# Reading a minibinder interface against a DUF4258 protein

One arginine stood out on the target, a DUF4258 domain-containing protein from the Patescibacteria group: it projected from a helix rich in basic residues and was ringed by aspartates of the 92-residue starting binder. All the complexes here were modelled, and each verdict on binding came from scoring those models, with nothing measured.

Target sequence: MFVFYRKKGKRRSKALNLRWHTKKRIFERYGIILNRNLLNEIKKKIKTGNADFLKRHSLRVKEIEVLVEAKNVRLLYDANRHEVITCLPPRRFSRNKPRV

Starting binder: MSFEEQLERLRKEKGLSPEEQFKEALRLIAKNAISEYGITDKDDVFDYIILFVIRHPLGNLDTAIDELLDMPYDEIMEIIEEAMEEVKEANQ

Predicted starting complex, target first:
């Protein structure tokens, strides 16, 4: 009576994998401890437009900047899953390199 | 042969399942991140892979993103670690 439920896909929690990675990267890059309440606040800011759109990576995935604990946190956001995929390092403005 | 040509040949490889092709593609992407861009941190390699899969117009983009996001974290890290070992061995 073994049910090989699915070939793949649903073996491990997918949302937990993204949260784990994002929690690690946001702490490493911004010193921010991400908990559920803060993540929900971030998602709310994104959904209500209290975030700066930086770049469209695809129709689905956007690079955005959200003010979190007095820091401009750069994120990749998946509009289909309504999930933060990861955080990116702080932008380095005007590093005396010309844009080409 | 360029990295892009290696990926295209992999897509045409017969005898691999779609899952096997995807995992091999991740390995090639990881090796490229390490060998061409000098990325040494596993989590930075993972971010490179995420950005590559999001932006690269390979087949069904939404399927590739979901396949990556649904893959167990430990499995992704194992692929990255194997890529790091392969690059390390090639450089000795």
């Amino acid at each position: 009576m073994f049910v090989f439920y699915r070939k793949k896909g649903k073996r491990r929690s997918k949302a937990l994998n993204l949260r784990w990675h994002t929690k690690k990267r946001i702490f490493e890059r911004y010193g921010i401890i991400l908990n559920r309440n803060l993540l929900n606040e971030i998602k709310k800011k994104i959904k209500t437009g209290n975030a700066d759109f930086l770049k469209r990576h695809s129709l689905r995935v956007k690079e955005i900047e959200v003010l979190v604990e007095a820091k401009n946190v750069r994120l990749l956001y998946d509009a289909n899953r309504h999930e933060v995929i990861t955080c990116l390092p702080p932008r380095r403005f005007s590093r005396n390199k010309p844009r080409v | 042969m360029s990295f892009e040509e290696q990926l295209e040949r992999l897509r045409k490889e017969k005898g691999l399942s779609p899952e096997e092709q995807f995992k091999e593609a991740l390995r090639l992407i990881a090796k490229n991140a390490i060998s061409e861009y000098g990325i040494t941190d596993k989590d930075d390699v993972f971010d490179y892979i995420i950005l590559f899969v999001i932006r690269h117009p390979l087949g069904n983009l939404d399927t590739a993103i979901d396949e990556l996001l649904d893959m167990p974290y430990d499995e992704i890290m194992e692929i990255i670690e194997e890529a790091m070992e392969e690059v390390k061995e090639a450089n000795q």

That arginine was target R25, paired with binder D41, D44 and D47. Further along helix 3, binder I50 and I54 rested on a patch including target V61 and I85, while D66 and D70 in helix 4 formed salt bridges with target R81. Each design mutated the incumbent, the best binder up to that point. Residues below belong to the binder unless labelled as the target's.

## 1. D43->Q + D44->W

With D43->Q + D44->W, the design was predicted to bind far worse than the start. These helix 3 aspartates had formed salt bridges, D43 with target K24 and D44 with target R25 and R29. The mutant could not be placed reliably, so its contacts were unknown. Removing two negative charges opposite a basic helix was a plausible cause, as was the bulk of tryptophan.

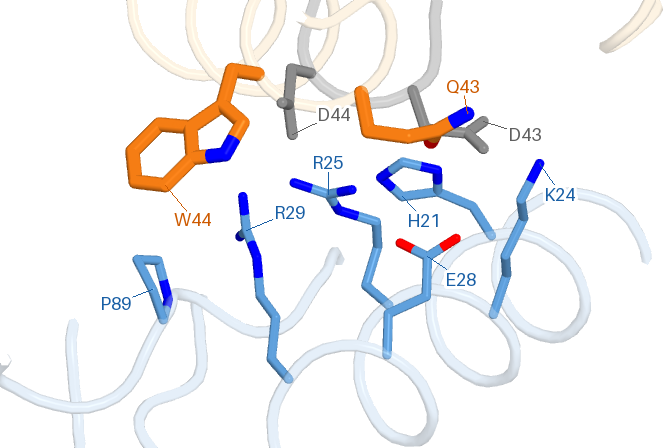
D43->Q + D44->W near target K24, R25 and R29, with old side chains gray, new ones orange and target residues blue. These views use one predicted model apiece and draw its polar contacts as dashes; the text counts only contacts that most of the models share.

## 2. D47->E + L69->K

D47->E + L69->K also scored far below the start. D47 had hydrogen-bonded to target H21 and T86 and paired with target R25 and R29, while L69 in helix 4 had lain against target L18 and R81. No trustworthy docking emerged. Glutamate may have been too long for that polar network, or lysine may have been repelled by target R81.

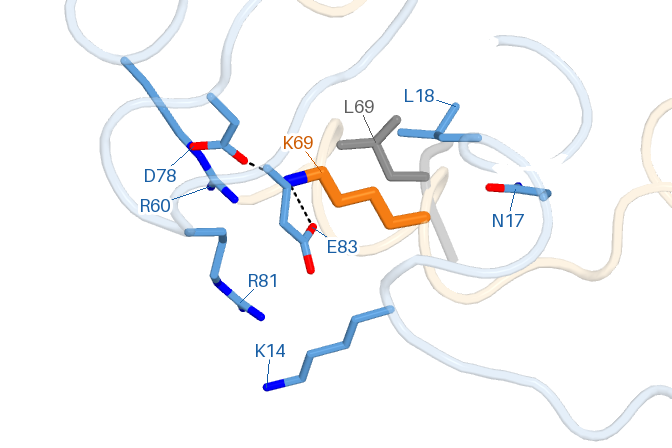
L69->K beside target L18, D78 and R81.

## 3. A25->F + L69->Q + M71->F

A25->F + L69->Q + M71->F gave a better predicted binder, which became the incumbent. In helix 2, F25 reached target F2 and F4, where alanine had made no consistent contact. Q69 preserved the packing against target L18 and R81, adding a hydrogen bond to target D78 and a backbone one to target N17. Loop residue F71 kept methionine's backbone bond to target N17. Both the aromatic packing and the polar bonds could have helped.

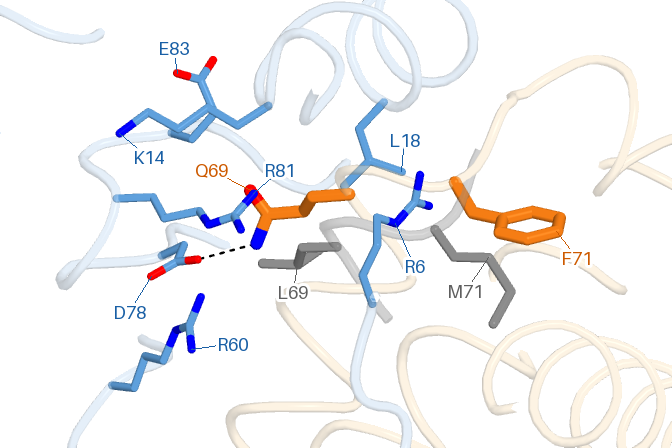
L69->Q + M71->F with target K14, L18, D78 and R81.

## 4. L10->Y + Q69->I

The pair L10->Y + Q69->I was predicted to be severely damaging. L10 in helix 1 had leaned on target F2, but tyrosine found no lasting partner. I69 still met target L18 and R81, without the hydrogen bonds to target D78 and N17. Isoleucine's branching close to the backbone might also have fitted poorly, though the two mutations could not be separated.

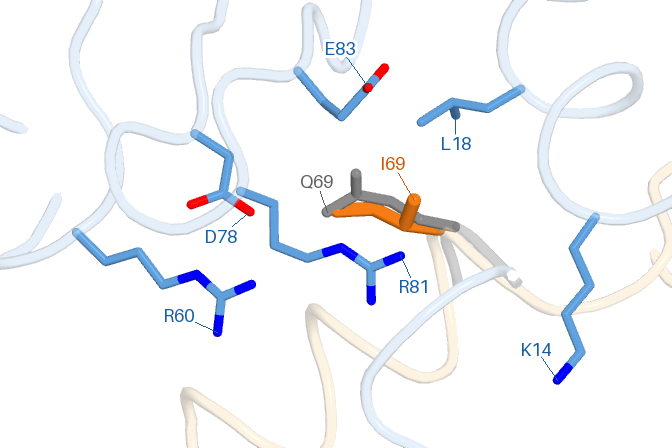
Q69->I among target L18, D78 and R81.

## 5. L7->K + F25->L + A64->D

L7->K + F25->L + A64->D scored below the incumbent. K7 in helix 1 maintained contact with target F2. L25 also touched target F2 but no longer reached target F4, and D64 in helix 4 only grazed that ring, against which alanine had packed. Poorer coverage of an oily side chain was a reasonable explanation.

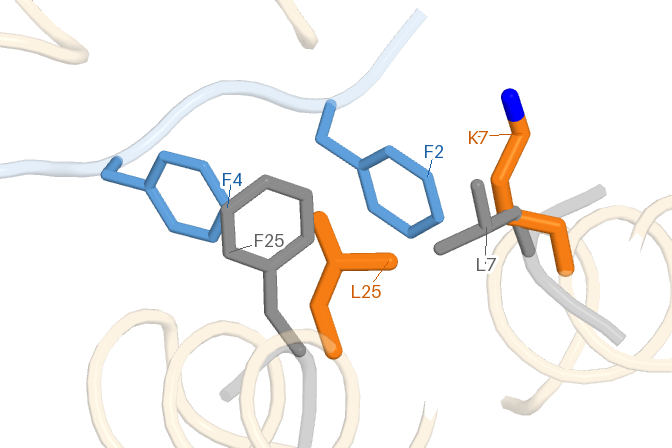
F25->L + L7->K with target F2 and F4.

## 6. G59->M + D62->E + Y73->R

Combining G59->M + D62->E + Y73->R produced a poorer predicted binder. In the loop before helix 4, M59 picked up target F2, while E62 retained the salt bridge to target R60 but lost the backbone bond. In helix 5, R73 stayed on target W20 and H21 and exchanged target N17 for target L16. Q69 and F71 lost their backbone bonds to target N17 too, suggesting that this edge had loosened.

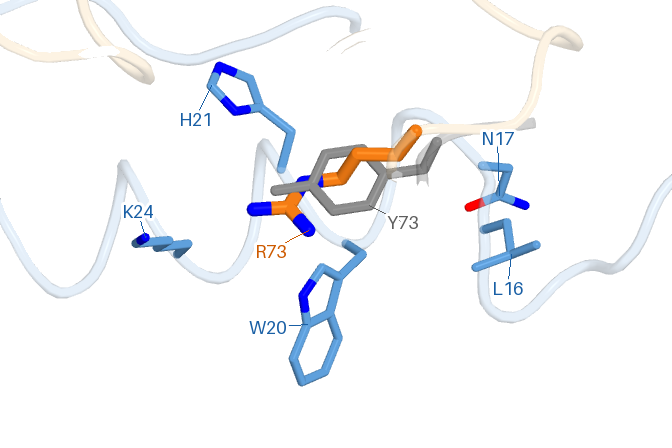
Y73->R alongside target L16, N17, W20 and H21.

## 7. D62->G + I65->L

D62->G + I65->L was predicted to be advantageous, and both mutations were carried forward. Glycine gave up the salt bridge and backbone bond to target R60. L65 in helix 4 kept isoleucine's contact with that arginine and also reached target I85, while T63 gained a hydrogen bond to the backbone of target F4. A better-fitting leucine or a more pliable loop may have outweighed the lost charge pair.

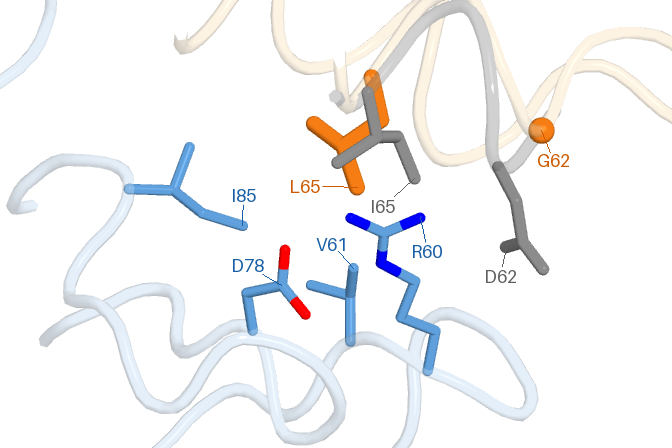
I65->L + D62->G near target R60, V61 and I85.

## 8. R11->A + F46->L + Q69->L

R11->A + F46->L + Q69->L scored about level with the incumbent, which stayed in place. A11 touched target M1 and F2 as arginine had. L46 in helix 3 held target H21 but let go of target L18, and L69 retained only target R81. The bond from Q69 to target D78 thus looked dispensable here, although a gained bond from D47 to target T86 may have compensated.

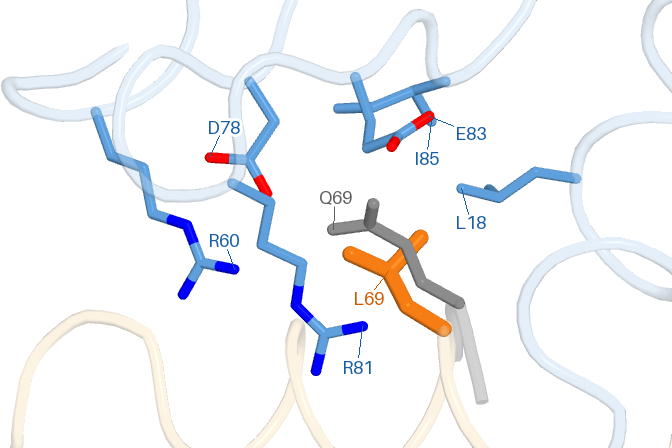
Q69->L with target L18, D78 and R81.

## 9. N60->D + Y73->W

The design carrying N60->D + Y73->W was predicted to bind worse. Loop residue N60 had merely brushed target M1, and aspartate had no regular partner. W73 covered target N17, W20 and H21 just as tyrosine had. These local contacts explained little, but elsewhere L61 left target F2 and T63 lost its bond to target F4, so the loop may have been disturbed.

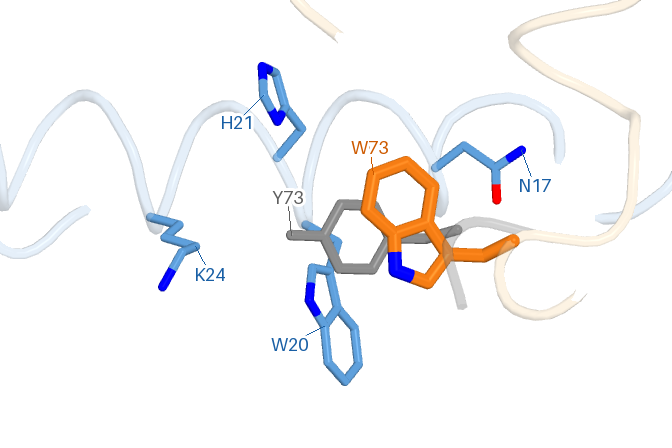
Y73->W beside target N17, W20 and H21.

## 10. L10->Y + D44->A

L10->Y + D44->A was predicted to be tolerated, with no real change, and was not kept. Y10 again lost target F2, and alanine surrendered the salt bridge to target R25. Neither contact seemed essential. In hindsight, this pointed toward isoleucine at 69 as the trouble in design 4, although the background had since changed.

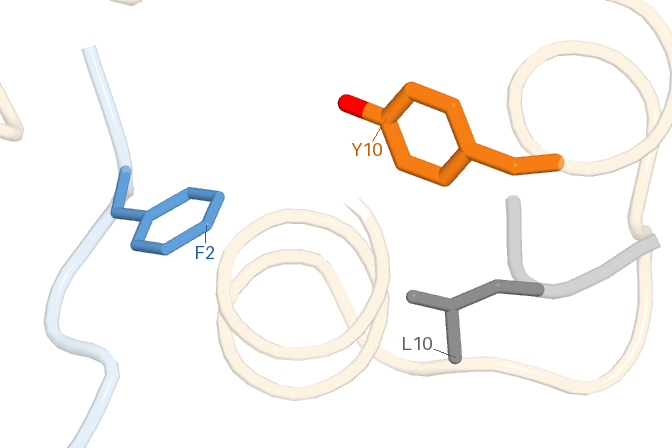
L10->Y and target F2.

## 11. I50->L + L65->W

I50->L + L65->W made a far poorer predicted binder. L50 added target I85 to its contact with target T86, and W65 added a hydrogen bond to target D78 while staying on target R60 and I85. However, the binder shifted, and helix 1 lost contacts with target M1 and F2. Making room for the large indole may have cost more than the local gains were worth.

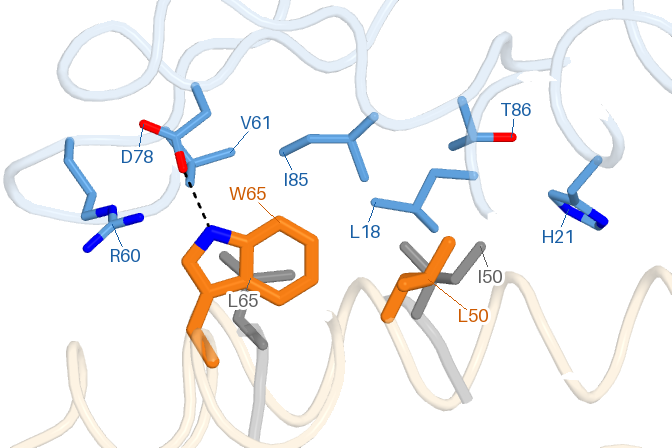
L65->W + I50->L among target R60, D78, I85 and T86.

## 12. L65->D + E67->Q + Q69->F

L65->D + E67->Q + Q69->F, all in helix 4, scored far below the incumbent. D65 traded packing on target R60 and I85 for a hydrogen bond to target S58. Q67 lost a salt bridge to target R6 and bonded to the backbone of target Y5. F69 left glutamine's partners, target L18, D78 and R81, for target V61 and I85. Putting a charge in leucine's partly hydrophobic site probably contributed.

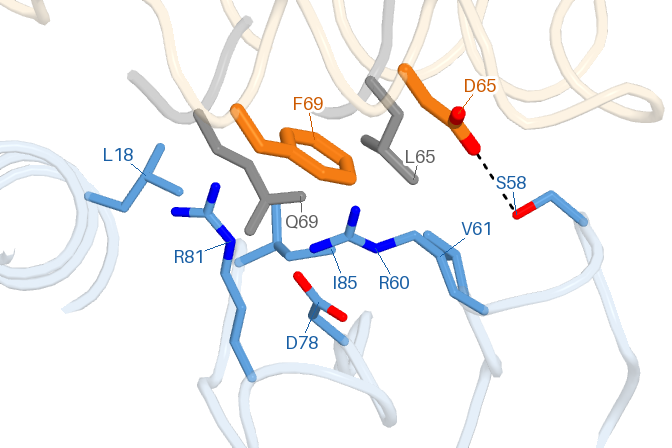
Q69->F + L65->D with target S58, V61, D78 and I85.

## 13. D43->F + A64->I

D43->F + A64->I was predicted to be damaging. F43 lay across target H21, K24 and R25 but could not replace aspartate's salt bridge to target K24. I64 touched target F4 as alanine had, while its neighbours L61 and T63 lost their holds on target F2 and F4. Either the missing charge or crowding near the loop could have been responsible.

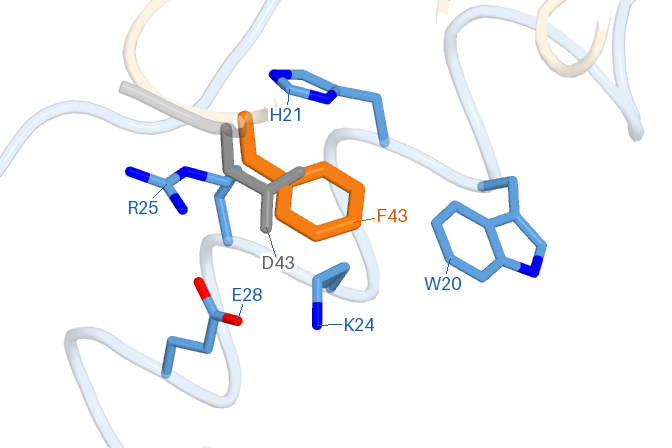
D43->F facing target H21, K24, R25 and E28.

## 14. P18->Q + D47->N

After P18->Q + D47->N, predicted binding was worse. Q18 in helix 2 settled against target Y5, which proline had only skimmed. N47 kept the hydrogen bond to target H21 and added others to target T86 and the backbone of target C87 and V100, but the salt bridges to target R25 and R29 disappeared. Since asparagine is nearly aspartate's shape, this suggested that charge mattered more here than extra hydrogen bonds.

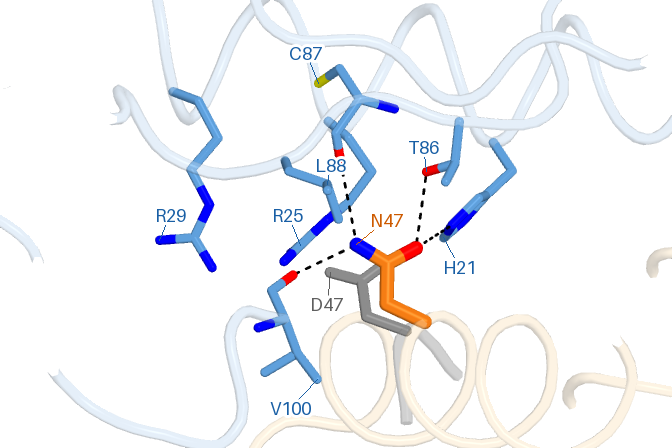
D47->N with target H21, R25, R29 and T86.

## 15. F46->G + Q69->L

F46->G + Q69->L scored below the incumbent. Glycine removed the ring that had covered target L18 and H21. L69 lost the bond to target D78 but packed against target L18, R81 and I85. Because Q69->L had been tolerated in design 8, suspicion fell on glycine, which leaves a gap and tends to destabilize helices.

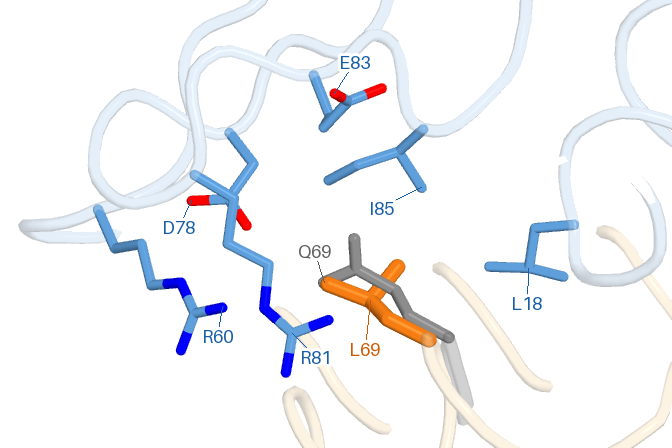
Q69->L near target L18, D78, R81 and I85.

## 16. Q21->R + K42->E + D70->S

Q21->R + K42->E + D70->S yielded a poorer predicted binder. R21 in helix 2 lost glutamine's packing on target F2 and F4, and position 42 had little contact before or after. S70 gave up both a salt bridge to target R81 and a backbone bond to target N17. The losses at 21 and 70 were therefore the likelier causes.

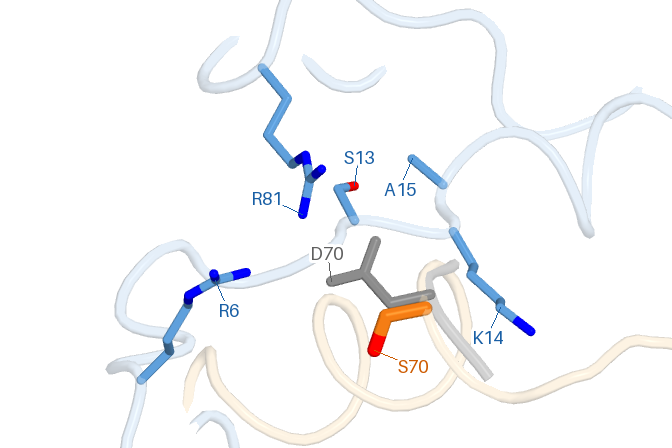
D70->S beside target K14 and R81.

## 17. Q21->E + F46->L

Q21->E + F46->L was predicted to bind better and became the incumbent. E21 stayed against target F4 but left target F2, while L46 covered target L18 and H21 as phenylalanine had. L10 and F25 also lost target F2, so the contacts did not explain the gain. Extra negative charge may simply have suited this very basic target.

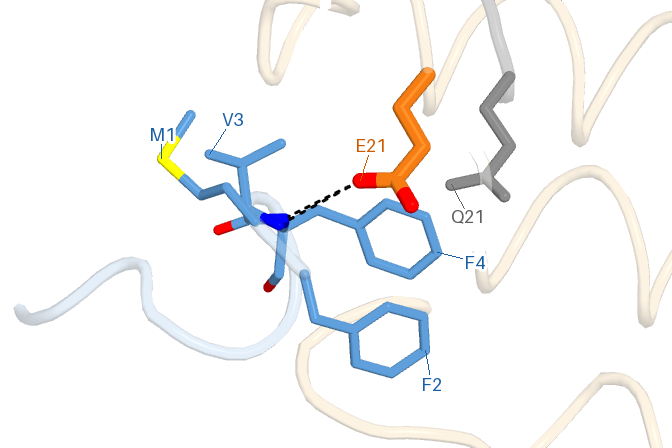
Q21->E with target M1, F2, V3 and F4.

## 18. R11->I + E21->M + I54->Y

R11->I + E21->M + I54->Y was predicted to be highly damaging. I11 gained target F2, M21 remained on target F4, and Y54 added target L76 to isoleucine's partners, target H57 and V61. Neighbouring R55 lost target H57, which hardly accounted for so large a drop. Tyrosine's polar bulk or the removal of E21's charge might have contributed.

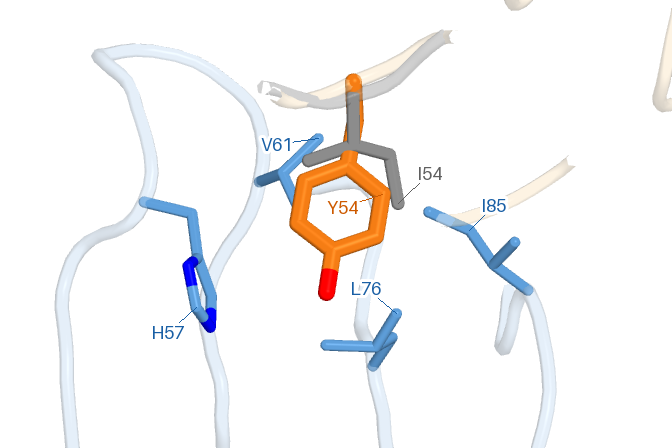
I54->Y among target H57, V61, L76 and I85.

## 19. G62->W + A64->W

G62->W + A64->W scored below the incumbent. W62 lay against target R60, where glycine had made no stable contact, while W64 lost even alanine's faint touch on target F4. The binder moved on the target, perhaps because two bulky rings were hard to accommodate around the start of helix 4.

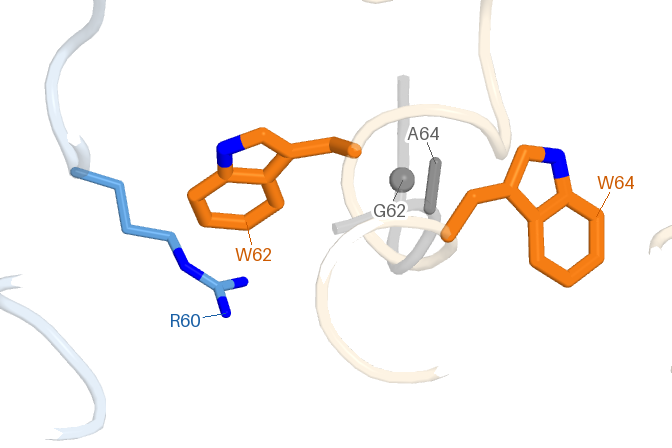
G62->W + A64->W near target R60, with the old binder superimposed on the new pose.

## What this target wanted from a binder

Design 17 was the best overall, with a confidently modelled interface and far better predicted binding than the start. It carried Q21->E + A25->F + F46->L + D62->G + I65->L + L69->Q + M71->F.

Final binder: MSFEEQLERLRKEKGLSPEEEFKEFLRLIAKNAISEYGITDKDDVLDYIILFVIRHPLGNLGTALDELQDFPYDEIMEIIEEAMEEVKEANQ

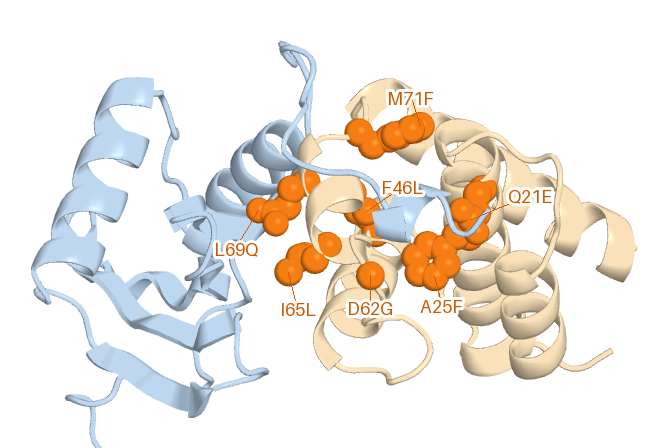
The final complex, with the target pale blue, the binder pale orange and side chains that differ from the start as orange spheres.

Mutations always came in groups, so preferences at single positions remained inferences. The predictions favored acidic side chains opposite the target's basic ones: D47 against target R25 and R29, D43 against target K24, and D66 and D70 around target R81. The charge at 44 appeared less necessary, and the one at 62 expendable.

Between those charges, the models favored medium-sized hydrophobic residues: L46 on target L18 and H21, I50 on target L18 and T86, I54 on target H57 and V61, and L65 on target R60 and I85. At the edges, E21 and F25 covered target F4, and Y73 lay along target N17, W20 and H21. Glutamine at 69 reached target D78, though leucine could be tolerated there.

The predictions disfavored designs that neutralized 43, 47 or 70, stripped 46 to glycine, put a charge at 65, or introduced large aromatics at 54, 62, 64 or 65. Several of those gained local contacts and still scored lower, so a new contact was best judged together with what changed across the rest of the interface.